Researcher: The target is the divalent cation tolerance protein CutA from Shewanella.

Target sequence: MQPQYLVVSTSCPDDVHANRIAHALVAARIAACVHISAPIRSVYAWEGKICEEQEISLHIKCLQTRYAELEQLVLKLHPYQVPEIIAVPVTHGLPAYLDWIKDNTQP

Starting minibinder sequence: GYYDYFSEEDKEDLYYLLADMVEEDIADLSEEEIEEGFRRRMERVADKLAASGSRYSREEWLAIAEGLMTAYLFQYENGYSLADFFQ

Computed backbone of the complex, before any changes:
């Protein structure tokens, strides 16, 4: 079954970029809510070395039908050339909360 | 809505930041002139909001303003009116 609601994740290098993206998505009514994390540590392998960076995580609540617009707006604003943008389906949710997401993302 | 966070004057400033760039005859302006005019307006709005004792720094307000401008133009290109954006 195709999901109706998504949680989309992306990560930013700092609060400045996180705020730019979060406010744009909510003002455009593409996302109902964006959670902006405290600083997190990212550990990954790059060219044979282990790298560690500090980042800010964003968790974005939207309708599945708005994902393409969400992705394109994030790409216009994101400082990375290939940013993390991945989505997980909402399989269960409080009906009133899910309705709130839908009601607040009508263009 | 989203704009309830802002005072009525700040909402008006944000509105004119976005609407003036669309309502002017920008077809007669170079891309550089458009970008510079928008940058000046963003800086003016960010200075005003930061001076109000808000939770965001001037740098953060500039980022928010740039994000709002990008979102507005993105929605405009997708066929939404300016009035719809500010709802």
């Amino acid at each position: 079954m195709q999901p109706q609601y998504l949680v989309v994740s992306t990560s930013c290098p700092d609060d400045v970029h996180a705020n730019r993206i979060a406010h744009a998505l909510v003002a455009a009514r593409i996302a109902a809510c964006v959670h902006i994390s405290a600083p997190i540590r990212s550990v990954y392998a790059w060219e044979g070395k282990i790298c560690e960076e500090q980042e800010i995580s964003l968790h974005i609540k939207c309708l599945q039908t708005r994902y393409a617009e969400l992705e394109q707006l994030v790409l216009k604003l994101h400082p990375y050339q290939v940013p993390e943008i991945i989505a997980v389906p909402v399989t269960h949710g409080l009906p009133a909360y899910l309705d709130w997401i839908k009601d607040n993302t009508q263009p | 809505g989203y704009y309830d966070y802002f005072s009525e004057e700040d909402k008006e400033d944000l509105y004119y930041l976005l609407a003036d760039m669309v309502e002017e005859d920008i077809a007669d302006l170079s891309e550089e002139e458009i970008e510079e005019g928008f940058r000046r307006r963003m800086e003016r709005v960010a200075d005003k909001l930061a001076a109000s004792g808000s939770r965001y720094s001037r740098e953060e307000w500039l980022a928010i303003a740039e994000g709002l401008m990008t979102a507005y133009l993105f929605q405009y290109e997708n066929g939404y009116s300016l009035a719809d954006f500010f709802q």

Modeller: All structures and binding effects here are computed estimates, untested by experiment.

Researcher: The first trial changes the binder's Y to M at position 2, I to M at 64 and E to Y at 66. Is the predicted effect on affinity positive, negative or null?

Modeller: Strongly negative. In the starting binder, loop residue Y2 hydrogen-bonds to target H23 and lies against V26 and A27. On the binder's third helix, I64 meets target N19 and H23, while E66 forms a salt bridge with target R20. The variant has no reliable placement, but losing both a hydroxyl and a complementary charge could explain the decline.

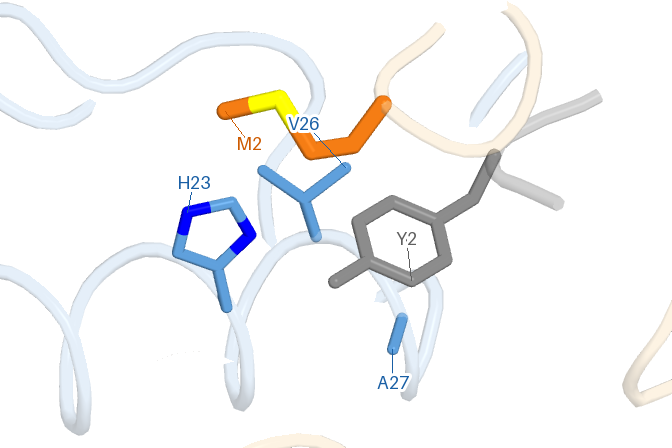
Y to M at binder position 2 near target H23, V26 and A27, with the old side chain gray, the new orange and target residues blue. These views use one predicted model apiece and draw its polar contacts as dashes; the description keeps to bonds found in a majority of the models.

Researcher: Would I regret ordering E to K at position 60, A to E at 71 and F to Y at 74?

Modeller: Probably; predicted binding is far worse, with no dependable pose. All three sit on the binder's third helix. A71 rests on target A24, and F74 nestles among target I30, E69, Q72, L73 and K76. Adding polarity at these close contacts may outweigh any relief of repulsion between binder E60 and target D15.

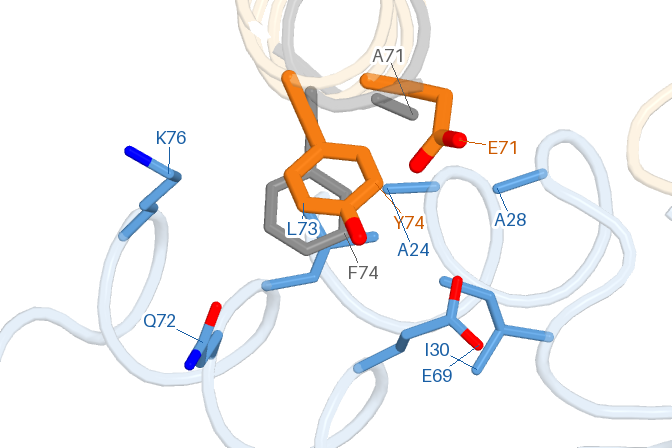
F to Y at 74 and A to E at 71, overlaid on the earlier pose near target A24, I30 and L73.

Researcher: With Y to R at position 56, E to Q at 60 and Q to I at 75, does modelled binding match, exceed or fall short of the starting design's?

Modeller: It falls far short. Binder loop residue Y56 had touched target N19 and hydrogen-bonded to H23, while binder Q75 bonded to the backbone of target A28. Arginine may be a poor replacement for the aromatic ring, though the new arrangement is too uncertain to tell.

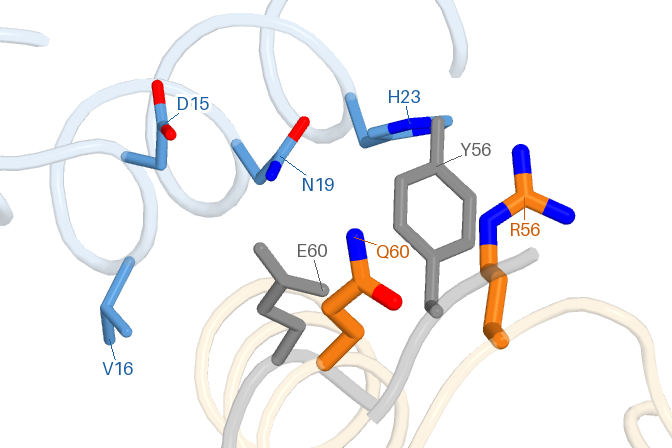
Y to R at 56 and E to Q at 60, overlaid on the earlier pose near target D15, N19 and H23.

Researcher: Do Y to L at position 2, I to N at 64 and L to V at 68 strengthen the binder's hold?

Modeller: No, predicted binding is much weaker, and no clear pose emerges. All three original residues lie by target H23, although binder L68 only grazes it. Smaller or more polar replacements plausibly leave that histidine poorly covered.

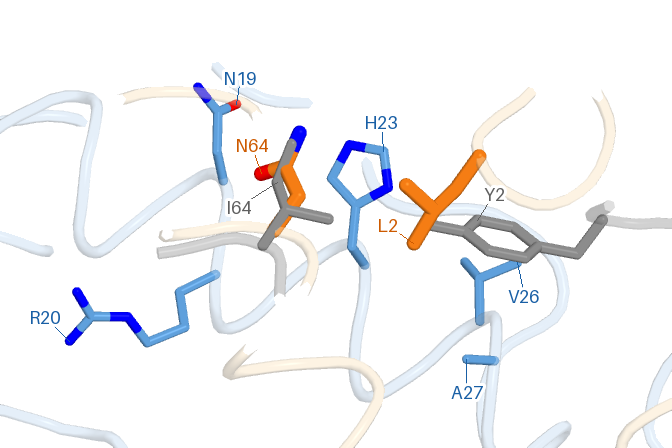
I to N at 64 and Y to L at 2, near target N19, H23 and A27.

Researcher: Is the expected effect of Q to L at position 75 and Y to R at 80 positive, negative or null?

Modeller: Positive, and this becomes the incumbent, the design that substitutions now build on. Binder L75 gives up the backbone hydrogen bond but still touches target A28, a suitably nonpolar partner. In a binder loop, R80 keeps the contact with target P107 and adds a salt bridge to E69, despite the target's like-charged R66 nearby. The bridge may help, but neither substitution is isolated.

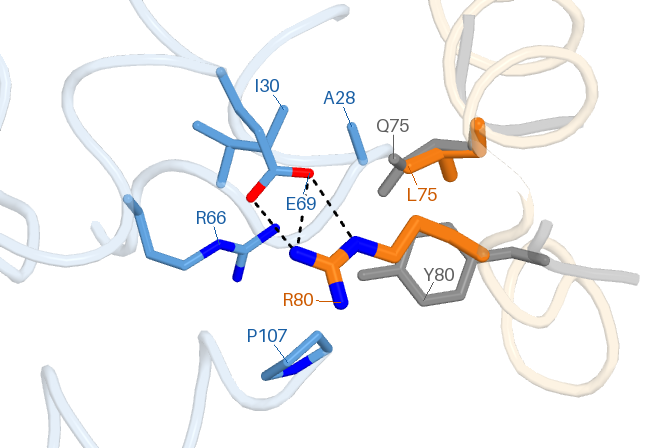
Y to R at 80 and Q to L at 75, near target A28, R66, E69 and P107.

Researcher: Would I regret Y to N at position 2, Y to Q at 56 and A to D at 63?

Modeller: Probably; computed binding drops sharply, leaving the pose unresolved. The binder loses both tyrosines that hydrogen-bond to target H23. Its helical A63 also fits against target V16 and R20, where aspartate might be hard to bury even beside an arginine.

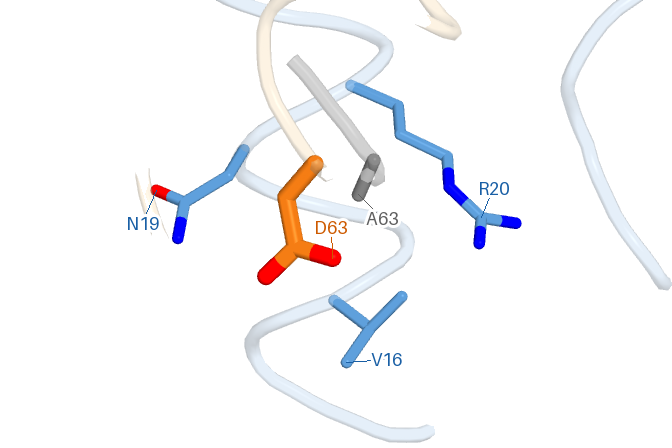
A to D at 63, near target V16, N19 and R20.

Researcher: Does a variant with L to K at position 75 and F to L at 85 retain, exceed or fall short of the incumbent's binding?

Modeller: It is predicted to fall far short. Binder L75 and loop residue F85 cover target A28 and A27, respectively. Those alanines offer lysine no countercharge, and leucine has less reach than phenylalanine. Either could matter, but there is no trustworthy pose to check.

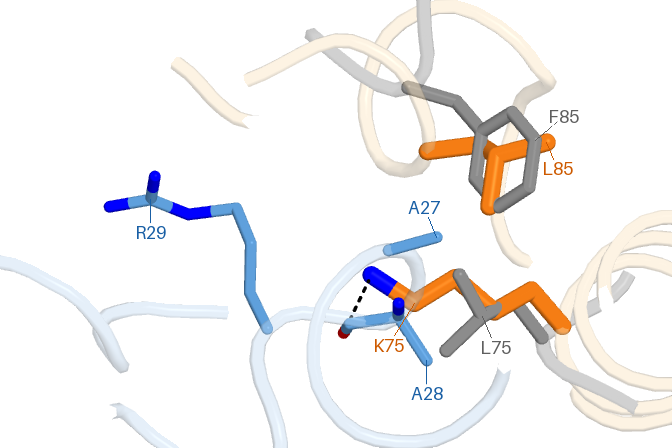
L to K at 75 and F to L at 85, near target A27, A28 and R29.

Researcher: Do G to S at position 67 and L to Y at 68 tighten the hold?

Modeller: No, modelled binding is much weaker and the placement unclear. Binder G67 skims target R20, A24 and L77, while L68 brushes target H23 and A27. Such light contact need not mean spare room: glycine may be what lets the third helix approach closely.

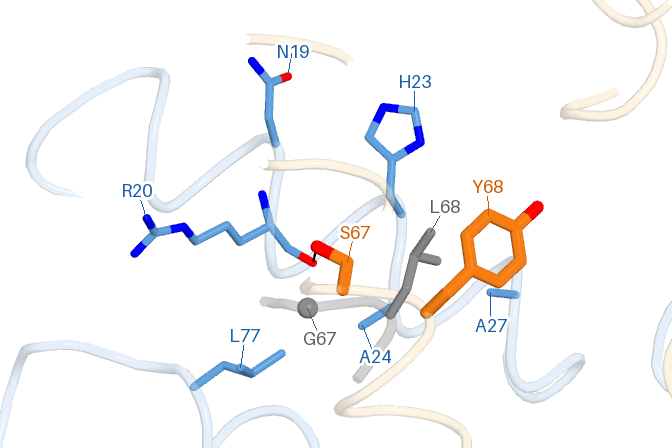
G to S at 67 and L to Y at 68, near target R20, H23, A24 and L77.

Researcher: Is the effect of E to N at position 60 and R to G at 80 positive, negative or null?

Modeller: Negative, by prediction. Binder N60 removes a like charge near target D15, touches V16 and hydrogen-bonds to N19, all of which looks helpful. But binder G80 loses the salt bridge to target E69 and the contact with P107, which probably costs more.

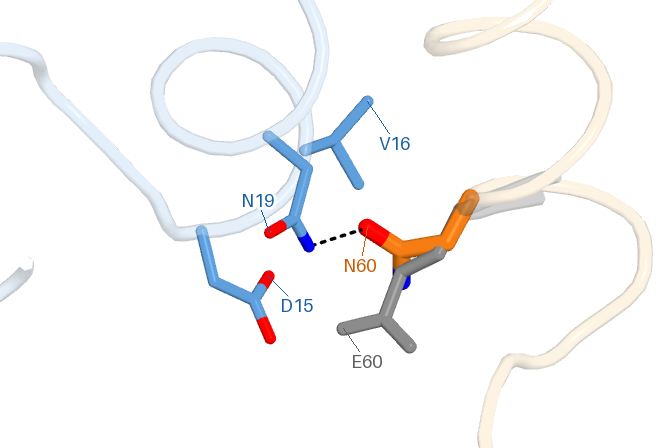
E to N at 60, near target D15, V16 and N19.

Researcher: Would I regret ordering G to S at position 53, W to R at 61 and L to M at 68?

Modeller: No, predicted binding improves, and all three carry forward. Binder positions 53, in a loop, and 61, in the third helix, make no consistent target contact before or after. Flexible M68 lightly brushes target A24 and A27, where leucine brushed H23 and A27. These contacts do not explain the gain.

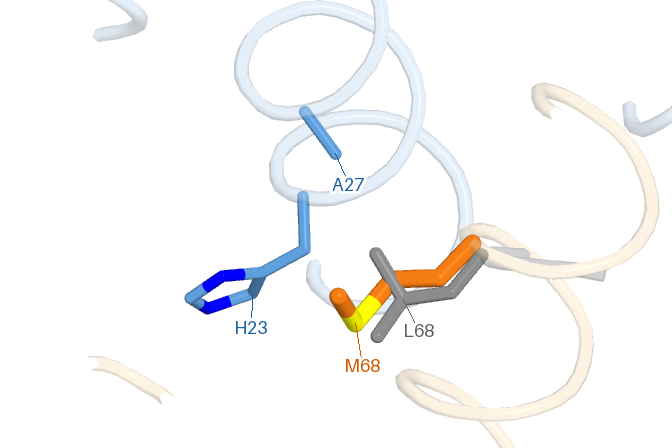
L to M at 68, near target H23 and A27.

Researcher: With Y to S at position 56, A to Y at 63 and R to N at 80, does binding match, exceed or trail the incumbent's?

Modeller: It is expected to trail badly, with no convincing pose. Serine probably cannot reach target H23 as tyrosine did, and asparagine cannot form the salt bridge to target E69. A bulky ring at binder position 63 may also crowd target V16 and R20.

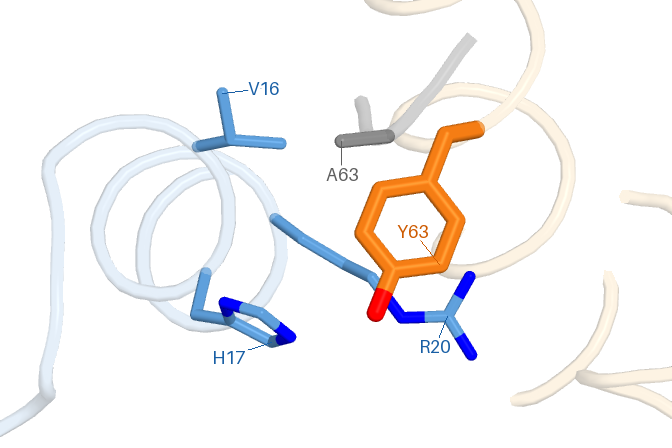
A to Y at 63, near target V16, H17 and R20.

Researcher: Do G to Q at position 67 and T to D at 70 strengthen binding?

Modeller: No, predicted binding weakens greatly, and the geometry is uncertain. As with serine earlier, glutamine adds a side chain where the binder's helix may have no room. Binder T70 had leaned on target K76 and L77; aspartate could complement the lysine but seems ill suited to the leucine.

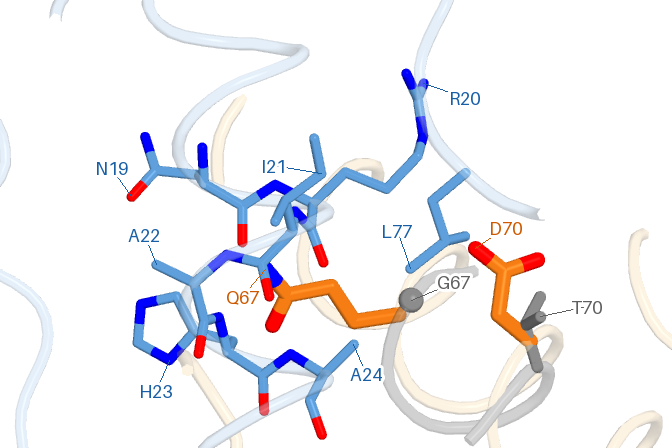
G to Q at 67 and T to D at 70, overlaid on the earlier pose near target R20, A24 and L77.

Researcher: Take Y to F at position 5, I to E at 64 and R to A at 80. Positive, negative or null for affinity?

Modeller: Strongly negative in the prediction, without a settled pose. Binder loop residue Y5 had no lasting target contact. Suspicion therefore falls more on putting a charge where isoleucine covered target N19 and H23, and on removing the bridge to target E69.

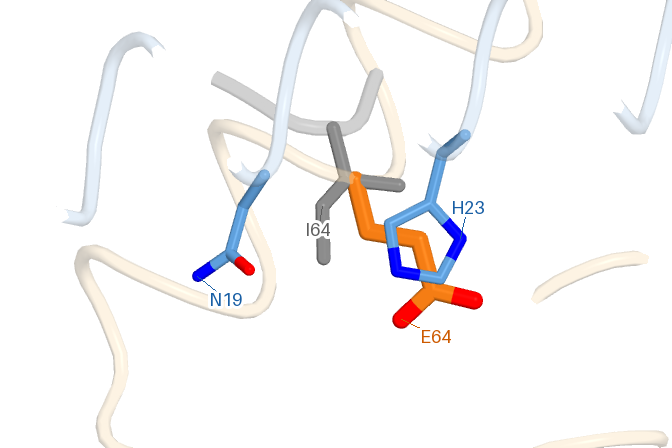
I to E at 64, near target N19 and H23.

Researcher: Are Y to S at position 5 and T to A at 70 substitutions I'd regret?

Modeller: Probably; modelled binding is far worse. Binder S5 stays off the target, while the shorter A70 keeps target L77 but loses K76. The binder shifts, bringing its A71 against target A27 and A28. Meanwhile, binder Y56 loses its hydrogen bond to target H23, E59 leaves target V16, and F74 leaves target K76. Trimming side chains can apparently unsettle distant contacts.

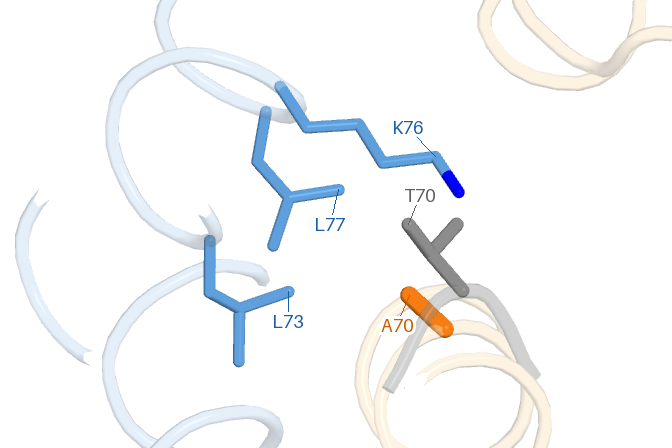
T to A at 70, near target L73, K76 and L77.

Researcher: Does a variant with Y to E at position 3 and Q to R at 87 retain, exceed or fall short of the incumbent's binding?

Modeller: It exceeds it in the prediction and becomes the incumbent. Both positions lie in the binder's terminal loops. Position 3 still has no steady partner, and 87 still only grazes target R29. Binder M68 now settles against target H23, so the benefit may be indirect; the substituted residues' own contacts do not account for it.

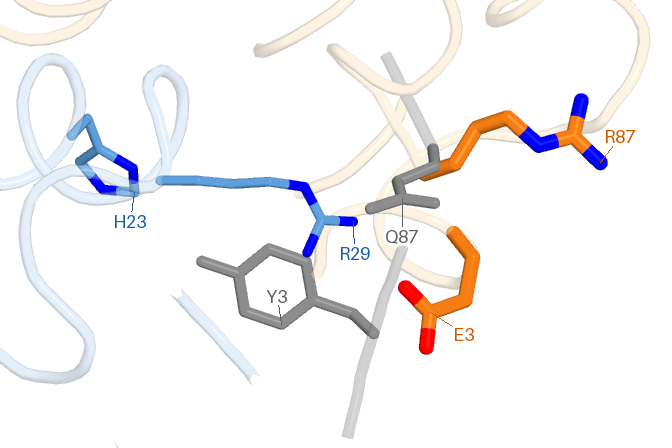
Q to R at 87 and Y to E at 3, with target H23 and R29.

Researcher: Do M to I at position 68 and A to V at 71 strengthen the grip?

Modeller: No, computed binding is much weaker. Binder V71 reaches target A28 and L73 as well as A24, but I68 loses target H23. The binder's N-terminal loop rearranges: Y2 gains a backbone hydrogen bond with target A27, E3 a salt bridge with target R29, and Y5 a hydrogen bond to target H23. In exchange, binder Y2 loses its bond to target H23 and contact with V26, and binder Y56 leaves target N19. The beta-branched replacements may disturb the helix's fit, despite the new contacts.

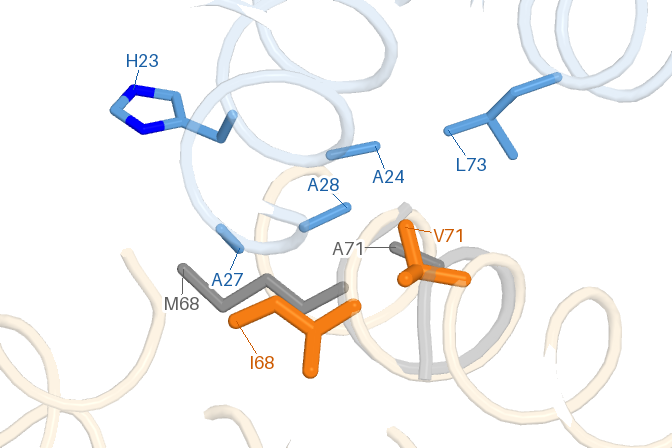
A to V at 71 and M to I at 68, near target H23, A24, A28 and L73.

Researcher: Is the predicted effect of I to D at position 64, R to G at 80 and D to R at 84 positive, negative or null?

Modeller: Strongly negative, and the binder cannot be placed reliably. Its loop residue D84 had only skimmed target R29. Likelier causes are the short, charged aspartate replacing nonpolar contact with target N19 and H23, and glycine removing the partner for target E69.

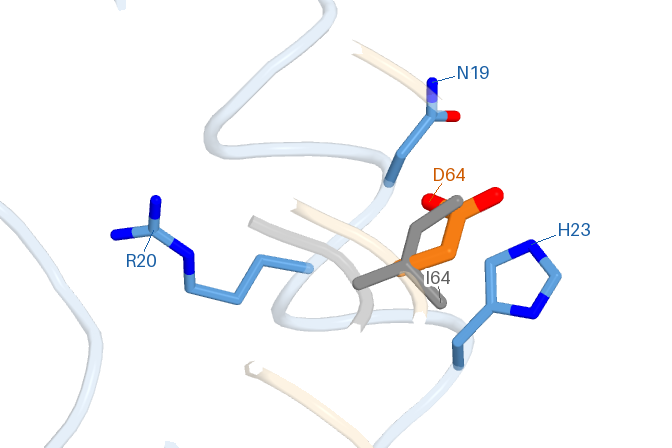
I to D at 64, near target N19, R20 and H23.

Researcher: Would I regret ordering T to I at position 70 and R to Y at 80?

Modeller: Probably; predicted binding is far worse. Binder I70 still meets target K76 and L77. Binder Y80 touches target P107 and E69, but offers that glutamate a hydrogen bond instead of a salt bridge. Binder F85 also loses target A27. The missing charge pair may contribute, though these modest changes do not fully explain so large a drop.

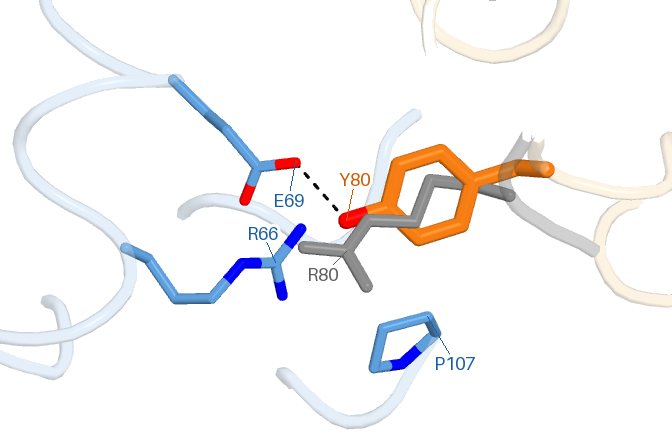
R to Y at 80, near target R66, E69 and P107.

Researcher: Which design is best overall?

Modeller: The incumbent, which has a confidently modelled interface and is predicted to bind far better than the start. It carries Y to E at position 3, G to S at 53, W to R at 61, L to M at 68, Q to L at 75, Y to R at 80 and Q to R at 87.

Final sequence: GYEDYFSEEDKEDLYYLLADMVEEDIADLSEEEIEEGFRRRMERVADKLAASSSRYSREERLAIAEGMMTAYLFLYENGRSLADFFR

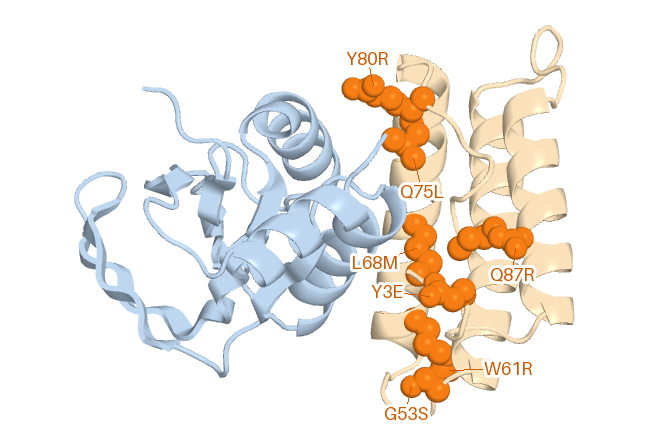
The final complex, with the target pale blue, the binder pale orange and side chains that differ from the start as orange spheres.

Researcher: What does this target want from a binder?

Modeller: Substitutions always came in groups, so individual preferences are inferences. The predictions favor surrounding target H23 with hydrogen-bonding tyrosines at binder positions 2 and 56 and nonpolar I64 and M68. They favor small residues on the binder's third helix, A63, G67 and A71, facing target V16, R20 and A24. Binder T70 and aromatic F74 cover the target patch around L73, K76 and L77, while hydrophobic binder residues L75 and F85 cover target A28 and A27. Charges fit where they have partners: binder E66 with target R20, and binder R80 with target E69.

The predictions argue against enlarging the small helix residues, putting polar side chains at position 64, and giving up T70, the contacting aromatic rings or either salt bridge.